Mutating a nanobody against SRP9

The target is the eukaryotic signal recognition particle 9 kDa protein (SRP9), part of the complex that directs nascent secretory proteins to the endoplasmic reticulum. The site is one face of a helix, together with neighbouring loops and the start of a strand.

Target sequence: MYIEDWDEFYDKSEQLYRTDPKRTRFSFKFRHVEGKVVLKVTNDTVNLKFQTDKENDFKRIDQINSLFFRLTTEQ

Starting nanobody: QVQLQESGGGLVQPGGSLRLSCAASGTGFSLKLMGWYRQAPGKERELVASINSRGGPIYAESVEGRFTISRDNVKNTLYLQMNSLKPEDTAMYYCRDFDSKSWGQGTQVTVSS

Predicted complex (target, then binder):
Amino acid sequence: MYIEDWDEFYDKSEQLYRTDPKRTRFSFKFRHVEGKVVLKVTNDTVNLKFQTDKENDFKRIDQINSLFFRLTTEQ
Amino acid sequence: QVQLQESGGGLVQPGGSLRLSCAASGTGFSLKLMGWYRQAPGKERELVASINSRGGPIYAESVEGRFTISRDNVKNTLYLQMNSLKPEDTAMYYCRDFDSKSWGQGTQVTVSS
């Protein structure tokens, strides 16, 4: 599922982790033709995707990294 | 401690609909994050959908567009509207409150001709 709004993607990514922390992880891939990054958060049965623009790609990667660092260090 | 009671399961033909309910009761519950899970025989329990306190849902890909999770905060009840049911949706469906880590006892959904 592609989510167009960043705040929605961020919020749903945290929601998925909290509902299934054992399986939830993120990844990203660079789409060279379009010069865009696709962020993916998944637990194998839920797939959340967000496509960045060139202006925000490093910012969005940093934001999702920080989110998952925080979530994984909370106990 | 929260107690969860599922209802609304049953036998239905492919293409049919069911609406599951999960009534929450007890003390000290917040119901900030709730979800529906299902477990088919011989399989692990899997997340079907969850909903946060603001009504924000997430869905498993296999049910997206067919199932709708919702909540009634006045009645402390979680719902799952299941449309266009398929045989692969056959499972025991469980309600969960994530803050209390509580599970319901489950309600059986069987989709077969």

All structures and effects here come from comparing predicted complexes, and none has been measured. Residues are numbered sequentially along each chain, without an antibody numbering scheme.

At the start, the nanobody's CDR2 lies along target helix residues Asp11, Lys12, Gln15 and Leu16, while CDR1 and CDR3 meet the helix around Thr19. The framework reaches the target's Arg23, Thr45 and Asn47. Every mutation is in the nanobody, and each mutant is compared with the parent sequence, the best design up to that point.

The first mutant combines Leu33→Ala in CDR1 with Ser50→Lys in CDR2. Leu33 rests against target Gln15, Arg18 and Thr19, and Ser50 hydrogen-bonds to Gln15 through both backbone and side chain. The result is a large predicted loss, and the nanobody cannot be placed reliably. Alanine probably leaves a gap, and lysine may be too long for the serine's space.

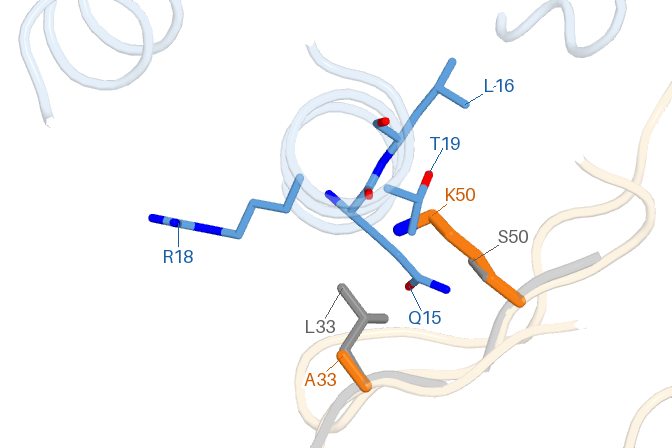
Leu33→Ala and Ser50→Lys, with old side chains in gray, new ones in orange, and target Gln15, Leu16, Arg18 and Thr19 in blue. Each close-up shows one of several predicted models, with close polar atoms joined by dashes; a bond that most other predictions lack is treated as absent in the text.

Next come Gly56→Arg and Ile58→Glu, both in CDR2. The glycine backbone bonds to target Gln15, and Ile58 lies across Lys12, Gln15 and Leu16. Computed binding goes down sharply, leaving no dependable model of the complex. A charge on the nonpolar patch under Ile58 could be responsible, as could the bulk of arginine.

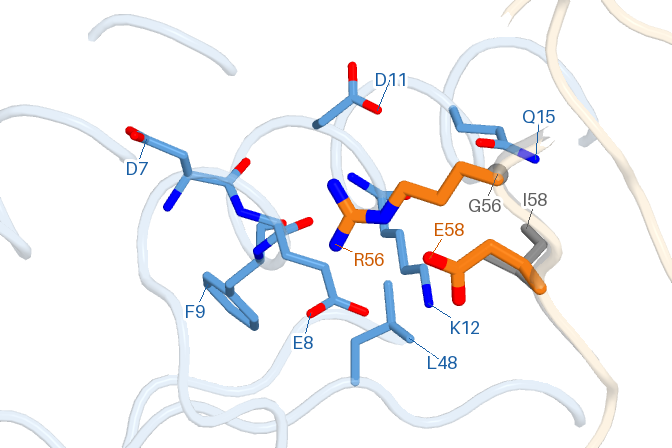
Gly56→Arg and Ile58→Glu near target Asp11, Lys12 and Gln15.

Leu33→Ile reshapes the side chain on target Gln15, Arg18 and Thr19, while Arg54→Thr replaces a CDR2 residue that forms a salt bridge with target Asp11. The pair is predicted to be harmless but offers no gain, so it is not kept. Ile33 touches the same residues, as suits a similar hydrophobic side chain. Thr54 has no stable partner and nanobody Asn52 loses its bond to Asp11, but new packing of nanobody Leu47 and Ile58, on target Thr19 and Val46 respectively, may compensate.

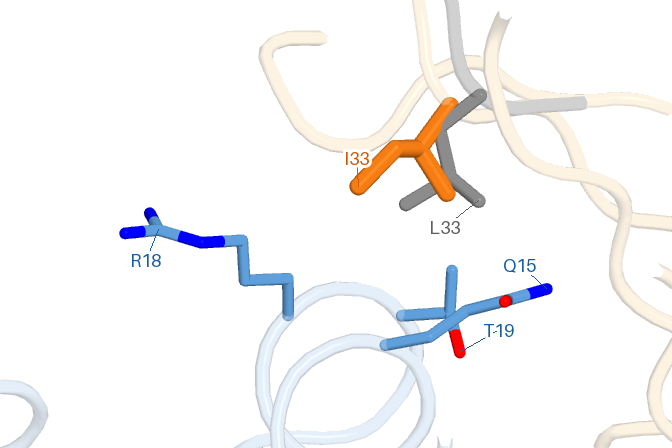
Leu33→Ile beside target Gln15, Arg18 and Thr19.

Leu33→Arg, made alone, puts a charge where leucine covers that same stretch of helix. It is predicted to be very harmful, and no convincing complex emerges. The likely trouble is lost nonpolar packing and a positive charge next to the target's Arg18.

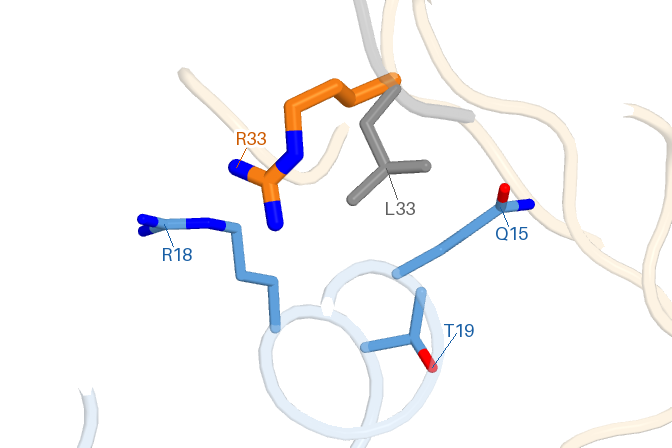
Leu33→Arg with target Gln15, Arg18 and Thr19.

Asn52→Gln lengthens a CDR2 side chain that hydrogen-bonds to target Asp11 and Gln15, and Phe98→Tyr adds a hydroxyl to the CDR3 ring lying on target Thr19. Together they are predicted to impair binding severely. The nanobody's position becomes uncertain, perhaps because glutamine overshoots its partners or the hydroxyl has no room.

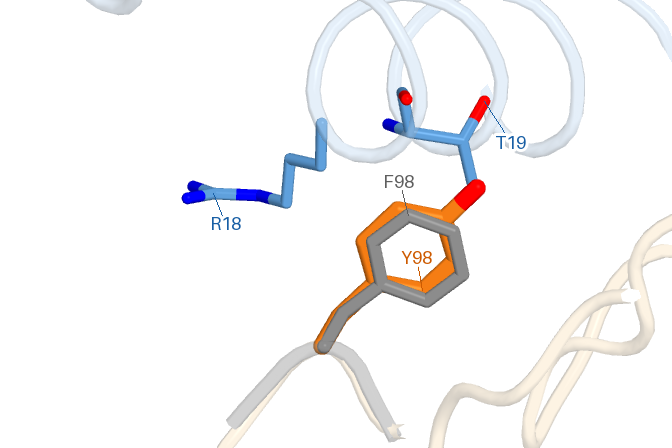
Phe98→Tyr near target Arg18 and Thr19.

Another mutant pairs Arg54→Leu, at the salt bridge to target Asp11, with Phe98→Leu, at the contact with Thr19. Computed binding falls steeply, and there is no trustworthy structure to explain why. The missing salt bridge seems an incomplete answer, since the Thr54 mutant manages without it.

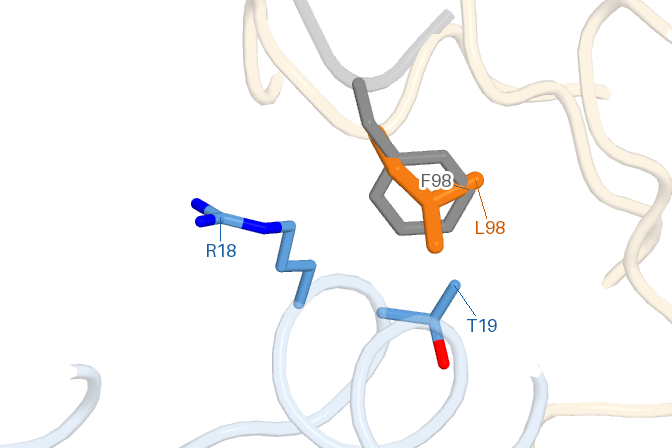
Phe98→Leu beside target Arg18 and Thr19.

Pro57→Thr changes a CDR2 residue whose backbone hydrogen-bonds to target Lys12. This is predicted to be helpful, and Thr57 enters the parent sequence. The backbone bond persists, and framework Leu47 now rests on target Thr19. Threonine adds no contact of its own, so removing the proline ring may simply let the loop settle better.

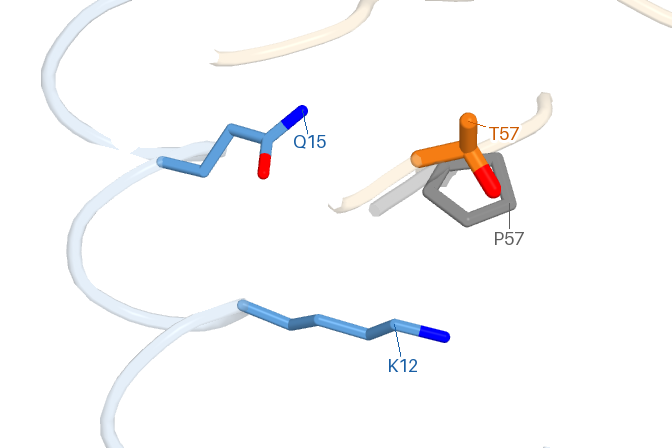
Pro57→Thr with target Lys12 and Gln15.

On this parent, Leu33→Asp and Ser50→Glu replace the leucine against target Gln15 and Thr19 and the serine bonded to Gln15. The predicted loss is large, with no well-defined binding mode. Burying two carboxylates probably costs more than the target's nearby Arg18 can repay.

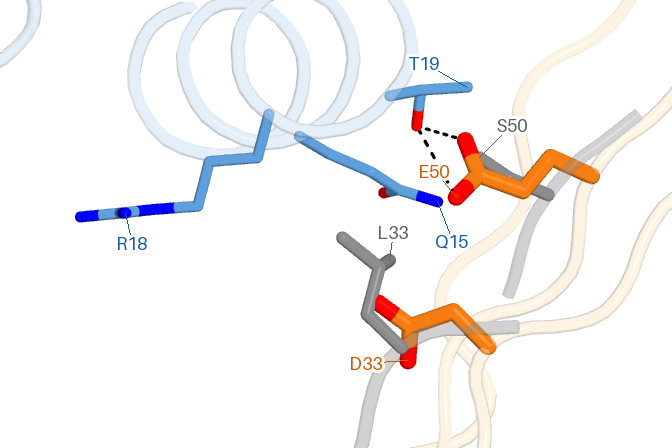
Leu33→Asp and Ser50→Glu near target Gln15, Arg18 and Thr19.

Tyr59→Phe alters a CDR2 residue that only grazes target Val46, and it comes with Phe98→Ile at the Thr19 contact. Computed binding goes up, and both are carried forward. Phe59 brushes target Thr45 and Val46, while Ile98 still sits on Thr19. The contacts change too little to explain the gain or assign it to either mutation.

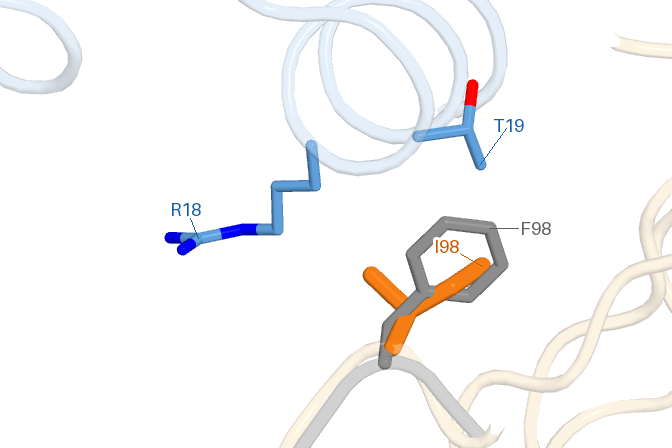
Phe98→Ile next to target Arg18 and Thr19.

Ile58→Met puts a longer, unbranched side chain where isoleucine meets target Lys12, Gln15 and Leu16. It is predicted to impair binding badly. Methionine keeps those contacts and reaches target Val46, but nanobody Ser50 loses its backbone bond to Gln15. The extra length may nudge CDR2 out of place, which suggests that shape matters here as well as hydrophobicity.

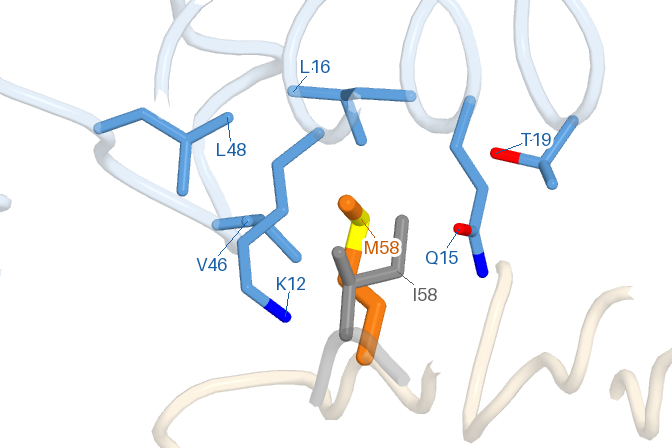
Ile58→Met among target Lys12, Gln15, Leu16 and Val46.

Ser50→Trp exchanges the serine bonded to target Gln15 for a large aromatic residue. Computed binding drops a long way, and the nanobody finds no clear seat. Most likely the indole cannot fit where the two chains approach closely enough for a backbone hydrogen bond.

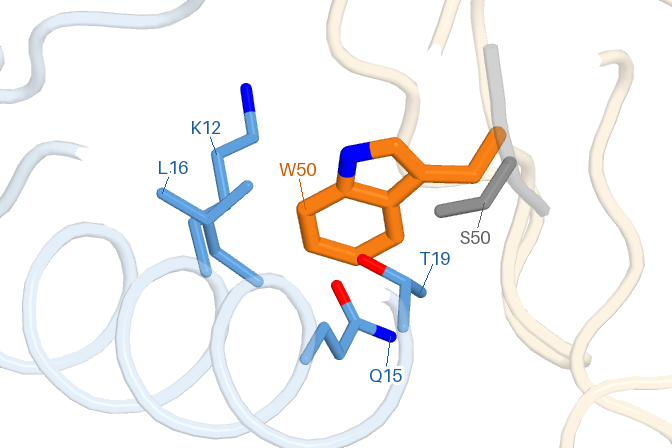
Ser50→Trp with target Lys12, Gln15, Leu16 and Thr19.

Ser50→Leu changes the same serine, along with Ile51→Val at a neighbour that only skims target Gln15. This mutant is predicted to be strongly harmful, and its placement is unreliable. Leucine, bulkier and lacking the hydroxyl, is the likelier cause, though valine is not tested separately.

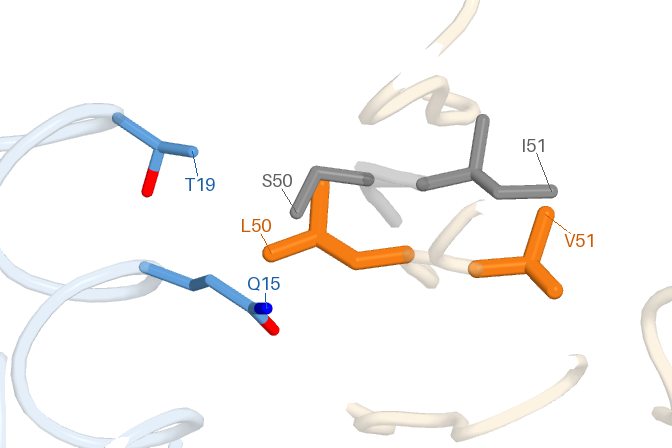
Ser50→Leu and Ile51→Val near target Gln15 and Thr19.

Thr57→Ser and Ile58→Thr trim two adjacent side chains, one at the backbone bond to target Lys12 and the other lying over Lys12, Gln15 and Leu16. A heavy predicted loss follows, without a credible complex. Threonine may be too small and polar to cover Leu16, although Ser57 could contribute.

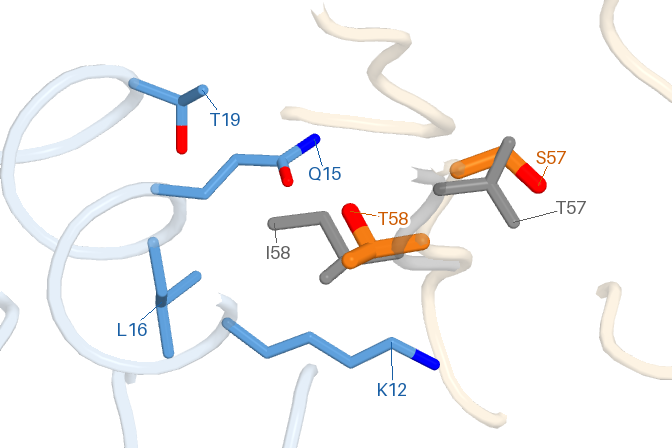
Thr57→Ser and Ile58→Thr beside target Lys12, Gln15 and Leu16.

Ile51→Ser and Gly56→Ser both lie near target Gln15, which the isoleucine touches lightly and the glycine bonds through its backbone. The pair is predicted to improve binding and joins the parent sequence. Ser51 stays marginal, while Ser56 keeps the backbone bond and adds a hydrogen bond to target Asp11. A hydroxyl donating to that carboxylate is a plausible reason, but Ser51 may share the credit.

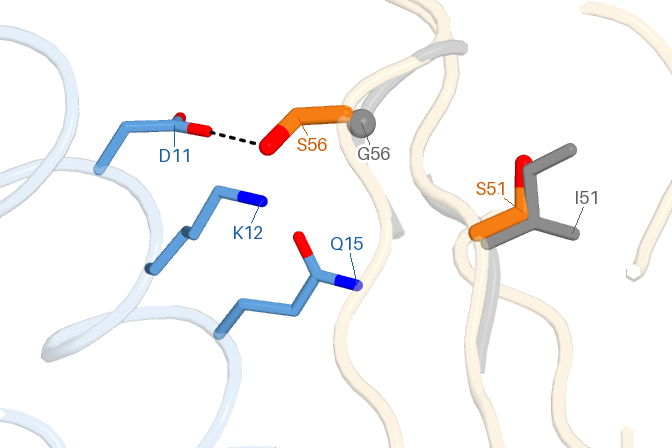
Ile51→Ser and Gly56→Ser with target Asp11, Lys12 and Gln15.

Ser56→Asn replaces that partner of target Asp11 and Gln15, and Ile58→Asp replaces the isoleucine over Lys12, Gln15 and Leu16. Computed binding goes down. Asn56 retains both bonds and leans on Lys12, whereas Asp58 packs only against Gln15 and bonds to the Leu16 backbone. The new polar contact probably fails to make up for the lost nonpolar packing.

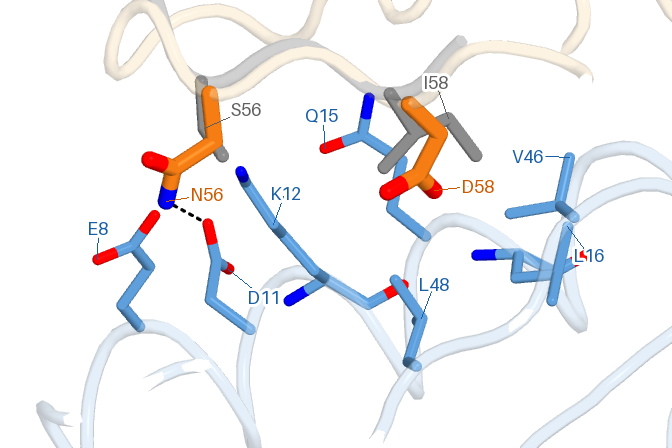
Ser56→Asn and Ile58→Asp near target Asp11, Lys12, Gln15 and Leu16.

Arg54→Asn, on its own, puts a short amide in place of the arginine paired with target Asp11. The predicted loss is large. The nanobody shifts, bringing Asn54 against target Phe69, and it loses the Ser50 backbone bond to Gln15 and the Asn52 bonds to Asp11 and Gln15. Arginine may help hold CDR2 in register, but the earlier tolerance of threonine suggests that this depends on the replacement or the surrounding sequence.

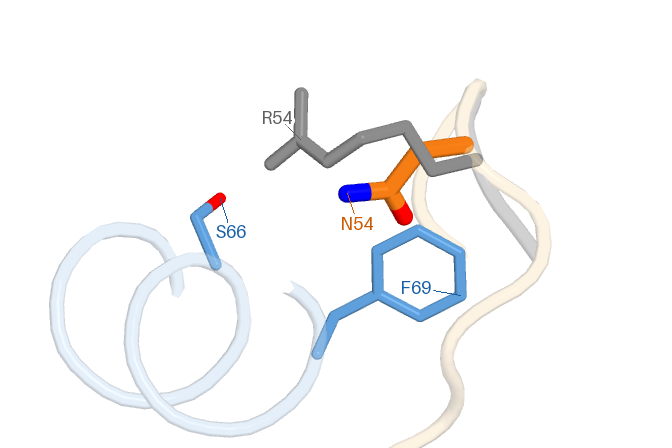
Arg54→Asn with target Ser66 and Phe69.

The best design carries Ile51→Ser, Gly56→Ser, Pro57→Thr, Tyr59→Phe and Phe98→Ile. It shows a large predicted gain over the start, and its interface is modelled with confidence.

Final nanobody: QVQLQESGGGLVQPGGSLRLSCAASGTGFSLKLMGWYRQAPGKERELVASSNSRGSTIFAESVEGRFTISRDNVKNTLYLQMNSLKPEDTAMYYCRDIDSKSWGQGTQVTVSS

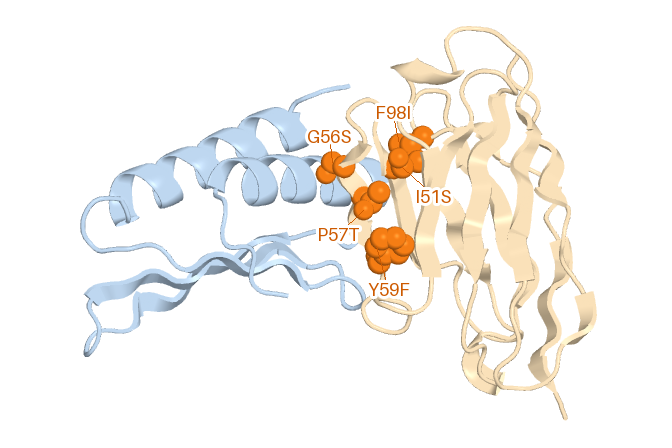
The final complex, with the target in pale blue, the nanobody in pale orange and the side chains that differ from the start as orange spheres.

The predictions favor a binder that surrounds the target's Gln15 and Asp11 with small polar side chains, namely Ser50, Asn52 and Ser56, and keeps Arg54 for the salt bridge. Beside these they favor compact hydrophobic residues: leucine or isoleucine at 33, and isoleucine at 58 over target Lys12 and Leu16. Isoleucine or phenylalanine serves at 98 against target Thr19, and threonine is preferred to proline at 57. Framework Tyr37, Glu44 and Glu61 add polar contacts with target Thr19, Arg23, Thr45 and Asn47, although no mutant tests them.

The single mutations argue against bulk at 50, arginine at 33, methionine at 58 and asparagine at 54. With less certainty, because the mutations come in pairs, the predictions also disfavor charge at 50, alanine or aspartate at 33, and polar or acidic side chains at 58.